The starting design is a 125-residue nanobody modelled against a biotin-requiring enzyme from Eubacteriales, possibly a single domain of that enzyme. It lays CDR2 alongside a target strand, backbone to backbone, while CDR3 covers a neighbouring patch. However plausible they look, all structures and binding effects here are computed, not measured.

Target sequence: MSAEATMMKAEYPGKILDIMVHEGDSITAGQPVVLLEVMKMENELLAPAGGVVEKIHVEKNNSVGAGDVLLTIR

Starting nanobody: EVQLLESGGGEVQPGGSLRLSCAASGFTLSLADMSWYRQAPGKQREWVSTILPPYMRSYAESVKGRFTISRDNAKNTLYLQMSSLRAEDTAVYYCAKASEDHLPFLRDEEDMDYWGQGTLVTVKP

The two are predicted to dock like this:
């Protein structure tokens, strides 16, 4: 088995309001990591898996589309 | 048959904490749009919080930073962890399941197919 990384993707288009983690942080599954505005509502996006934040692919105030990668978690 | 059963309500002093549970049966809770609502005496029922599959949740402004919605998929149970409780939080709390035709992010009561019986939370003066 190879080392596995999890790519966390946006399920809906929206605007990044906040990124609550930094590259290198240890996180747990279910931890809020991104605040996304969808249809004028703030939504906490939760980590799909625990691990270390390897890369953050977005910045605050970016617009994202469905399927865009937000974080890579190792 | 879908059933929702809330528990965990009670009396608490201001600043206190409670965790509400909503045991679900008849469907897989982790695949459903689940919400908490509350109704204070003499008031309309109001939206509190929603958890959307797979990994999104949202809150009413009045409870942000104090309440946390979560679920335990193995137990098919929805939770509402309440902290820093205030007198205005006194209400009957309901969990609700949205219909499968429900559009995400709509918080209208009419979009909910099933409701629990409710559990009373009383924050004493």
């Amino acid at each position: 088995m190879s080392a596995e990384a999890t790519m966390m993707k946006a399920e809906y288009p929206g605007k990044i309001l906040d990124i609550m983690v930094h590259e290198g942080d240890s996180i747990t599954a279910g931890q809020p990591v991104v605040l996304l505005e969808v249809m004028k509502m703030e939504n906490e996006l939760l980590a799909p898996a625990g691990g270390v934040v390897e890369k953050i692919h977005v910045e605050k105030n970016n617009s994202v589309g469905a399927g865009d990668v937000l974080l890579t978690i190792r | 048959e879908v059933q929702l059963l809330e528990s965990g309500g009670g009396e608490v002093q201001p600043g206190g904490s409670l965790r509400l549970s909503c045991a679900a049966s008849g469907f897989t809770l982790s695949l459903a749009d689940m919400s908490w609502y509350r109704q204070a005496p003499g008031k309309q029922r109001e939206w509190v919080s929603t958890i959307l599959p797979p990994y999104m949740r949202s809150y009413a402004e009045s409870v942000k930073g104090r309440f946390t919605i979560s679920r335990d998929n193995a137990k098919n149970t929805l939770y509402l962890q309440m902290s820093s409780l205030r007198a205005e939080d006194t209400a009957v709390y309901y969990c609700a399941k949205a219909s499968e035709d429900h559009l995400p992010f709509l918080r209208d009561e009419e979009d909910m197919d099933y409701w629990g019986q409710g559990t009373l939370v009383t924050v004493k003066p």

Numbering runs sequentially along each chain, with no antibody scheme. In CDR2, Tyr55 and Arg57 form backbone hydrogen bonds with target Leu46 and Glu44 respectively, and Arg57 also makes a salt bridge to Glu44. Binder Pro54 rests against target Glu11, Met56 against Tyr12, Asn43 and Leu45, and Ser58 against Asn43. Framework Lys64 pairs with target Glu42. In CDR3, Pro104 meets target Tyr12, Phe105 covers Tyr12, Val38, Met39 and Asn43, and Arg107 lies on Met41.

The first mutant, Y55W+S58K, is predicted to diminish binding sharply. Tyr55 lay against target Leu46 and Pro48, and Ser58 against Asn43, but the mutant cannot be placed reliably. The larger side chains may crowd the paired strands, though neither edit can be blamed alone.

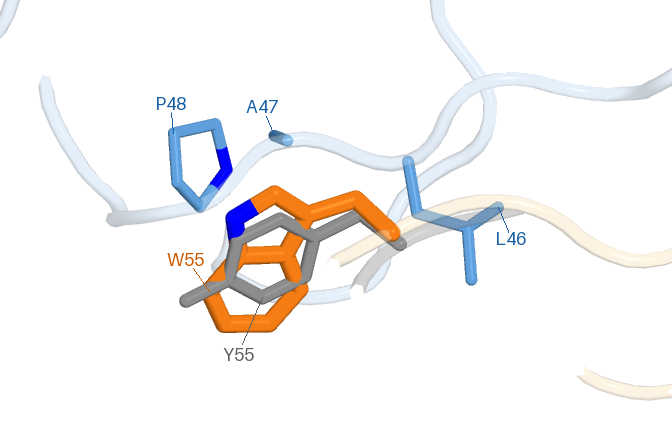
Y55W is shown beside target Leu46, Ala47 and Pro48, with the old side chain gray, the new one orange and target residues blue. In every panel, a dashed line is a polar contact in that particular model; the discussion ignores those that don't recur across predictions.

P53G leaves predicted binding about the same. Neither residue holds a steady target contact. Nearby, binder Pro54 loses its packing against target Glu11, and Tyr55 its packing against Leu46, at no evident cost. The edit is not kept.

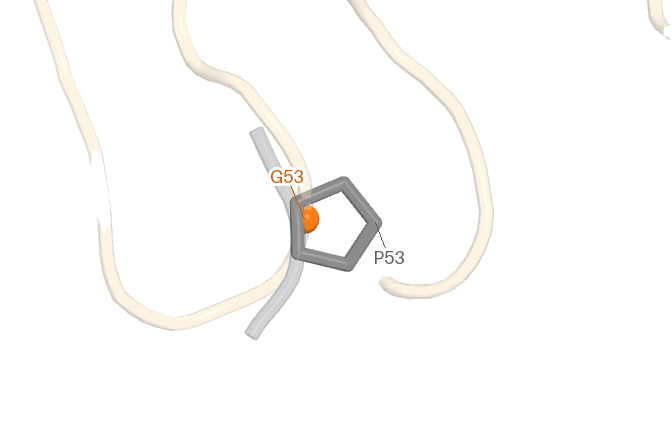
P53G is shown with no target residue near enough to draw.

With Y59T, the calculation is essentially indifferent. Tyr59 only grazes target Glu44 and threonine makes no lasting contact, so the ring seems to contribute little. The starting design remains the best so far.

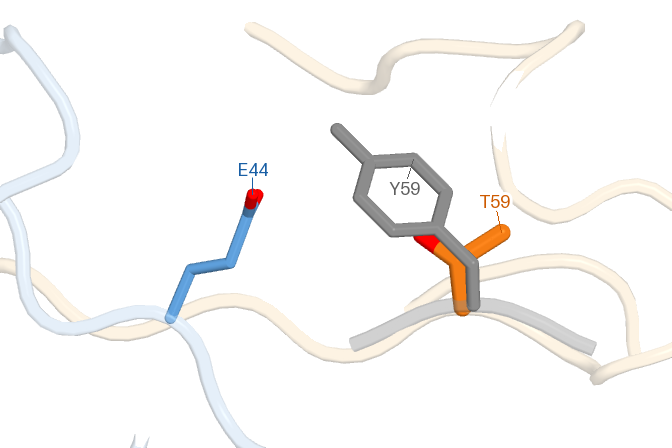
Y59T is shown with target Glu44.

R57Y is strongly disfavored by the calculation. Arginine supplied a backbone hydrogen bond and a salt bridge to target Glu44 while leaning on Leu46; with tyrosine, no dependable pose emerges. Tyrosine has the same backbone groups to offer, so the pairing probably relies on support from the long, positive side chain.

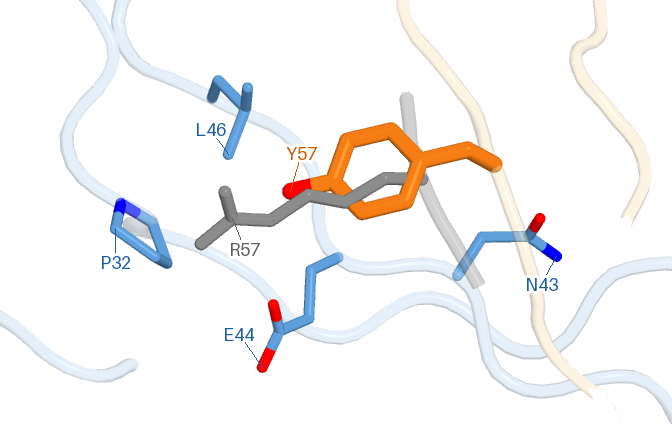
R57Y appears among target Pro32, Asn43, Glu44 and Leu46.

For Y55M+R57F, binding is predicted to diminish greatly. Both residues that hydrogen-bond to the target backbone, at Leu46 and Glu44, are replaced, and the complex has no convincing arrangement. Given R57Y, a ring at position 57 could be explanation enough, leaving the effect of Met55 unknown.

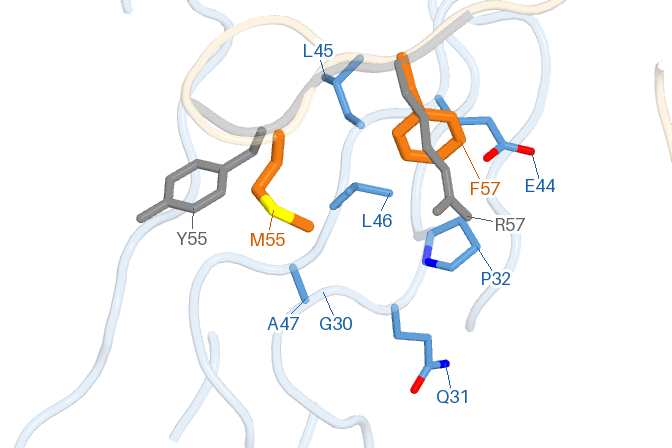
Y55M+R57F is laid onto the earlier design's pose, near target Pro32, Glu44, Leu45 and Leu46.

P54A is predicted to boost binding. Alanine touches target Glu11 as proline did, and binder Tyr55 loses its contact with Pro48, so the contacts do not explain the gain. Perhaps removing the proline ring lets the backbone settle more comfortably. This mutant becomes the best design so far.

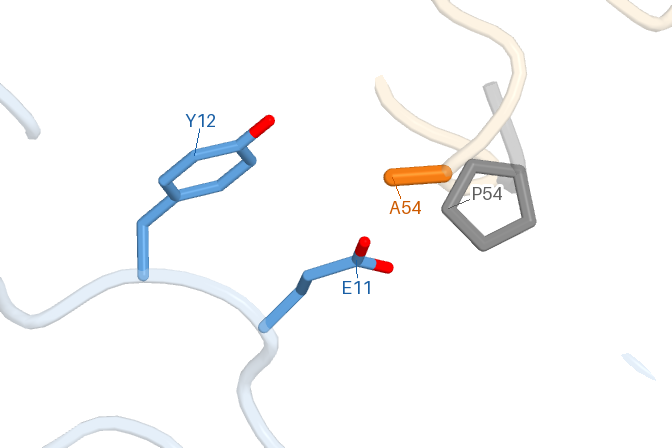
P54A is shown beside target Glu11 and Tyr12.

On that background, R57H+S58F is heavily disfavored. Arg57 had its salt bridge to target Glu44, and Ser58 brushed Met41, Glu42 and Asn43; the mutant has no trustworthy placement. Histidine is shorter than arginine and mostly neutral, and phenylalanine may be too bulky here, but their effects cannot be separated.

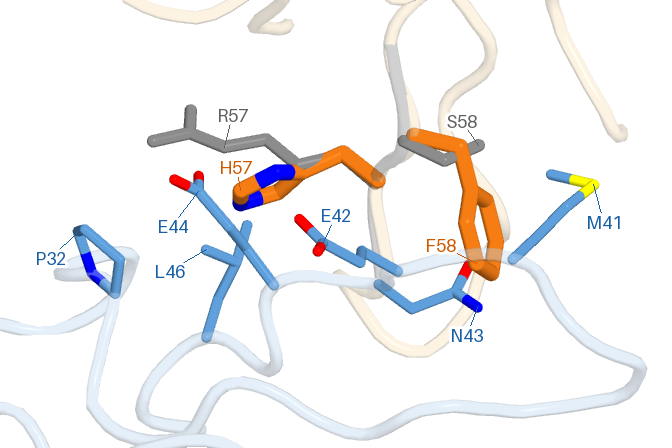
R57H+S58F is overlaid on the earlier design's pose, with target Pro32, Met41 through Glu44, and Leu46.

The calculation disfavors R57Q+Y59F. Gln57 preserves the backbone bond to target Glu44 and the contact with Leu46, but an ordinary hydrogen bond replaces the salt bridge. Phe59 skims Glu44 much as tyrosine did. The lost charge is therefore the likelier cause, although the pair does not isolate it.

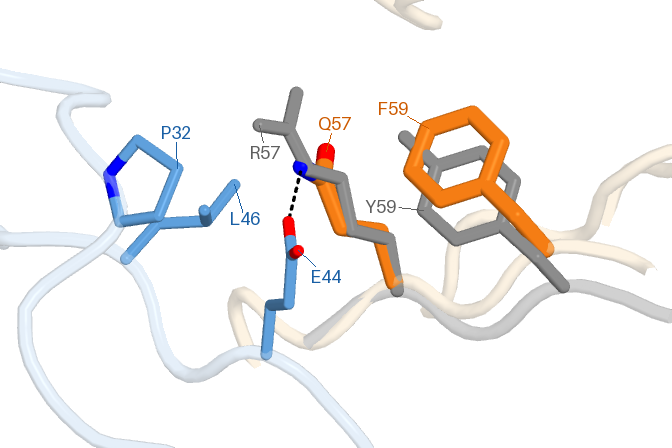
R57Q+Y59F is shown with target Pro32, Glu44 and Leu46.

Y59E is predicted to diminish binding. The faint contact with target Glu44 disappears, while binder Tyr55 regains Pro48. Since threonine gave up the same faint contact without penalty, the trouble is plausibly a negative charge placed near Glu44.

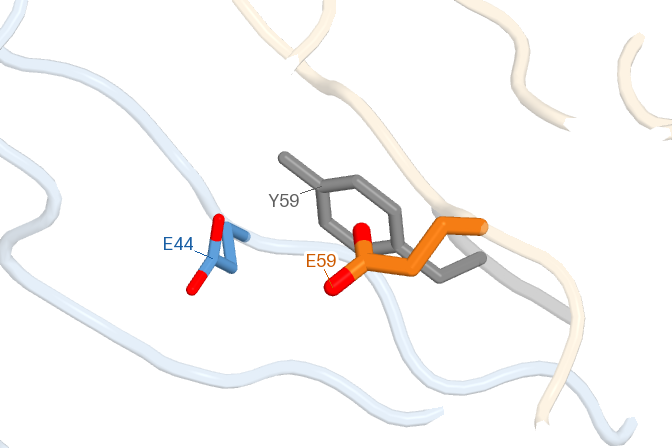
Y59E appears next to target Glu44.

In CDR3, P104V+R107Y is disfavored. Where Pro104 sat against target Tyr12, valine only brushes Met39, while Tyr107 keeps arginine's contact with Met41. Binder Tyr55 again picks up Pro48. Either a changed loop shape or the new ring could account for the decline.

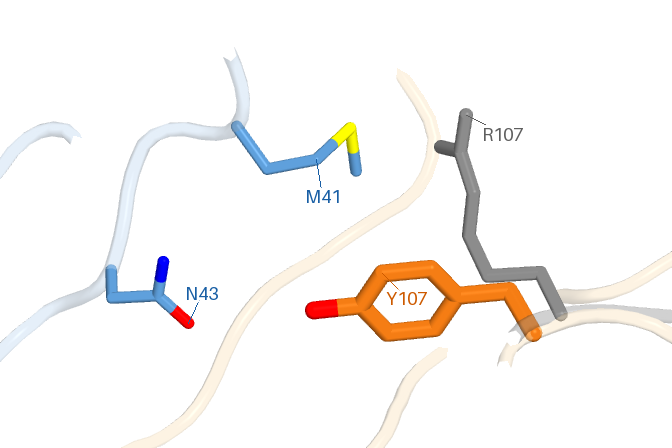
R107Y is shown with target Met41 and Asn43.

With L52P+A54E, binding is expected to diminish. Glu54 keeps the contact with target Glu11 and adds packing and a hydrogen bond to Tyr12. Meanwhile binder Pro104 loses Tyr12 and Tyr55 gains Pro48. Position 52 has no stable target contact either way, but proline there might distort CDR2. A new hydrogen bond does not guarantee a better design.

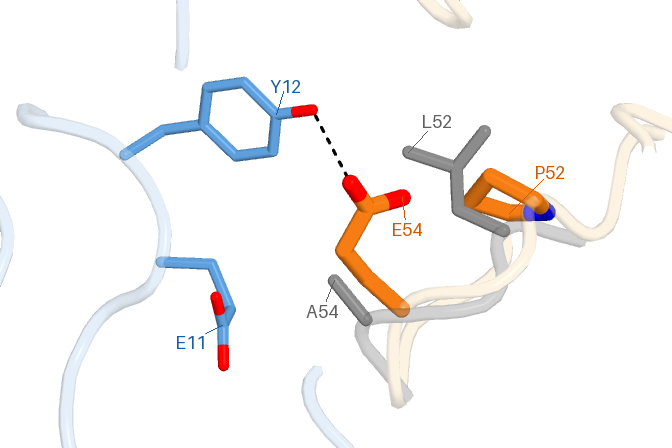
L52P+A54E appears with target Glu11 and Tyr12.

S58N is favored by the calculation. Serine only skimmed target Met41, Glu42 and Asn43, whereas asparagine settles against Met41 and Asn43 and hydrogen-bonds to the latter. A slightly longer polar side chain seems to span the gap, amide meeting amide. The best design so far now carries P54A+S58N.

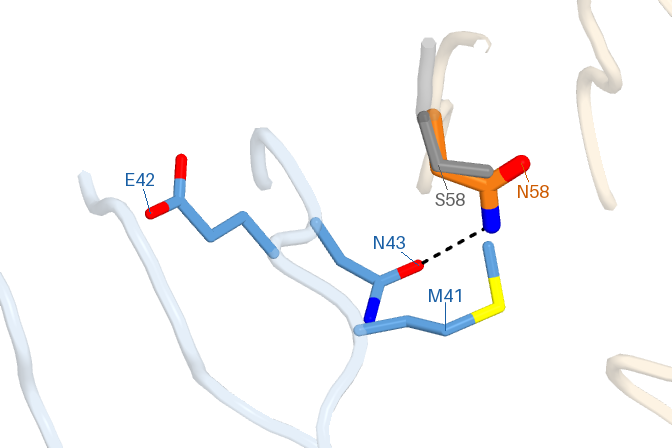
S58N is shown beside target Met41, Glu42 and Asn43.

M56F is predicted to diminish binding. Phenylalanine retains methionine's contacts with target Tyr12, Asn43 and Leu45 and also reaches Leu36. The contacts alone do not explain the loss; a rigid ring may fit this largely nonpolar site less well than a flexible chain.

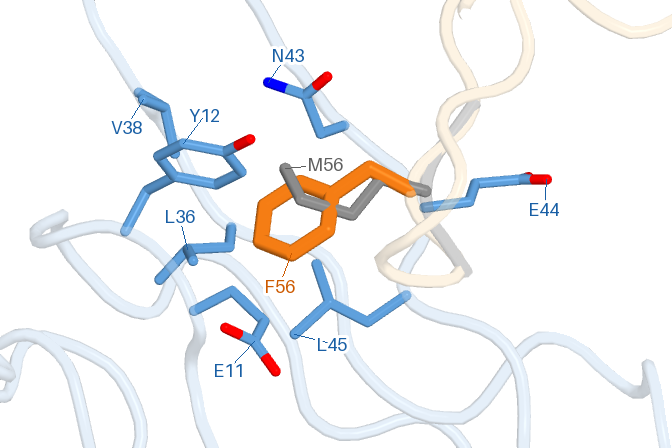
M56F appears among target residues including Tyr12, Leu36, Asn43 and Leu45.

At the same position, M56T is disfavored. Threonine keeps target Asn43 and Leu45 but no longer reaches Tyr12, although binder Phe105 gains a contact with Asn43. Taken with M56F, this suggests that the site suits methionine's combination of length and flexibility.

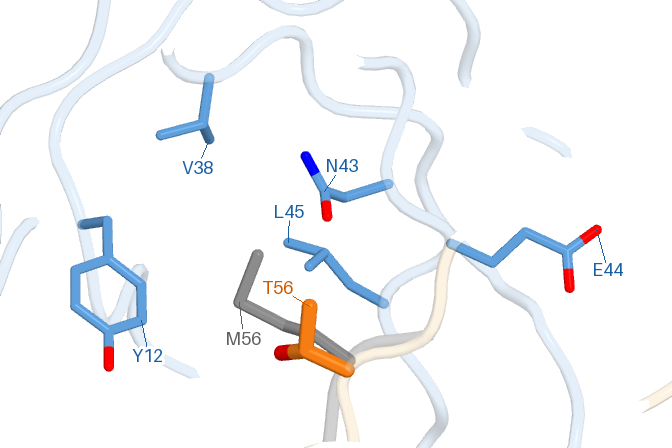
M56T is shown with target Tyr12, Val38, Asn43, Glu44 and Leu45.

The pair L103D+R107Q is predicted to boost binding. Neither leucine nor aspartate at 103 steadily touches the target, Gln107 only grazes the Met41 on which arginine rested, and binder Pro104 loses target Tyr12. These thinner contacts do not account for the gain, and neither edit can take the credit alone. Both are carried forward.

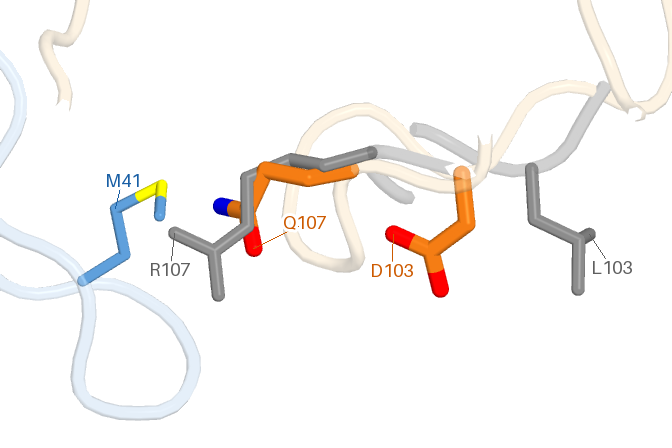
L103D+R107Q is shown with target Met41.

R57Y+N58Y is strongly disfavored. The replaced residues provided the salt bridge to target Glu44 and the hydrogen bond to Asn43, and the mutant finds no reliable position. R57Y alone behaved likewise, so little can be concluded about Tyr58.

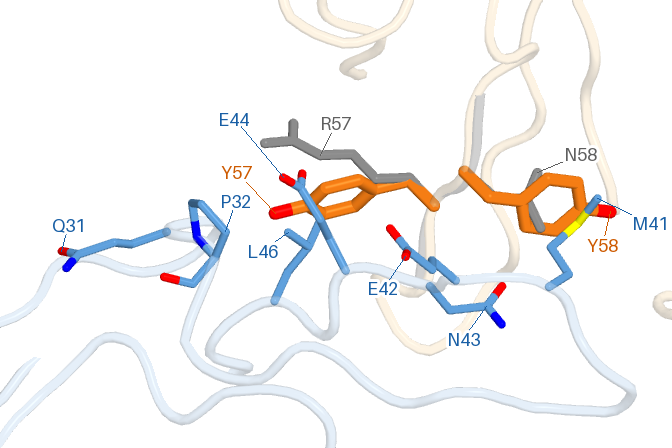
R57Y+N58Y is laid onto the earlier design's pose, near target Pro32, Met41 through Glu44, and Leu46.

A54E by itself makes no appreciable difference to predicted binding. Glutamate keeps the contact with target Glu11 and adds Tyr12, here without a hydrogen bond. This points to L52P as the liability in the earlier pair, although the backgrounds differ. Ala54 stays.

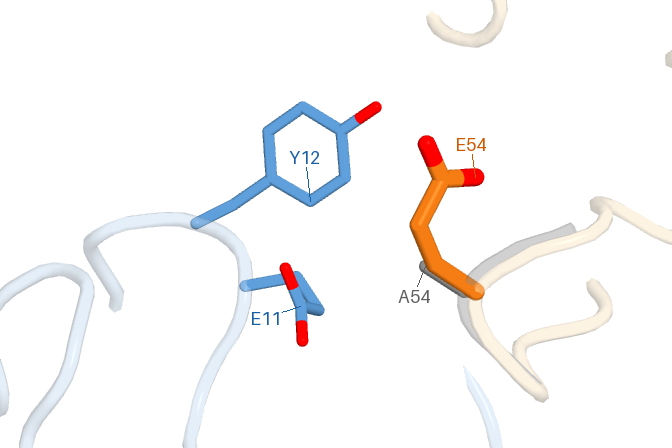
A54E appears beside target Glu11 and Tyr12.

The best design overall carries P54A+S58N+L103D+R107Q. The calculation favors it by a wide margin over the start, and its interface is modelled with moderate confidence.

Final nanobody: EVQLLESGGGEVQPGGSLRLSCAASGFTLSLADMSWYRQAPGKQREWVSTILPAYMRNYAESVKGRFTISRDNAKNTLYLQMSSLRAEDTAVYYCAKASEDHDPFLQDEEDMDYWGQGTLVTVKP

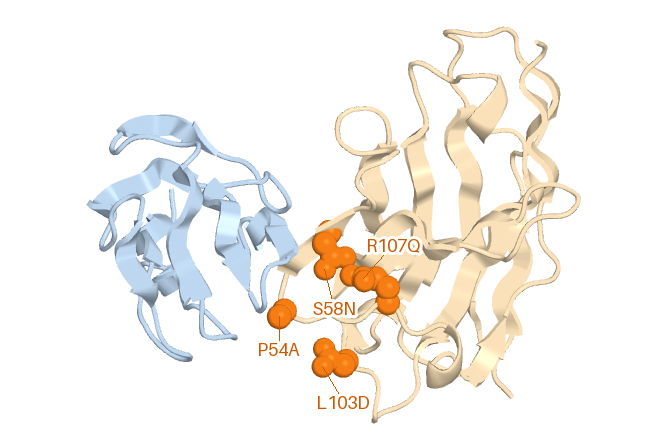
The whole final complex is shown with the target pale blue, the binder pale orange and side chains that differ from the start as orange spheres.

Against this target, the predictions favor a CDR2 that pairs its backbone with target Glu44 and Leu46 through binder positions 57 and 55. They prefer a long, positive arginine at 57 for Glu44, a flexible methionine at 56 against Tyr12, Asn43 and Leu45, and a compact amide at 58 for Asn43. Alanine is preferred to proline at 54, where glutamate is also tolerated. Tyr55 lies against target Leu46 and Pro48, though it was never changed alone. The modelled interface also includes three untested binder residues: Phe105 over target Tyr12, Val38, Met39 and Asn43, Trp47 against Met41, and Lys64 paired with Glu42. In CDR3, Asp103 and Gln107 are favored as a pair.

The predictions argue most clearly against replacing binder Arg57, especially with a ring. They also disfavor phenylalanine or threonine at 56 and glutamate at 59. With less certainty, because these edits came only in pairs, they discourage large side chains at 58, proline at 52, and Val104 together with Tyr107.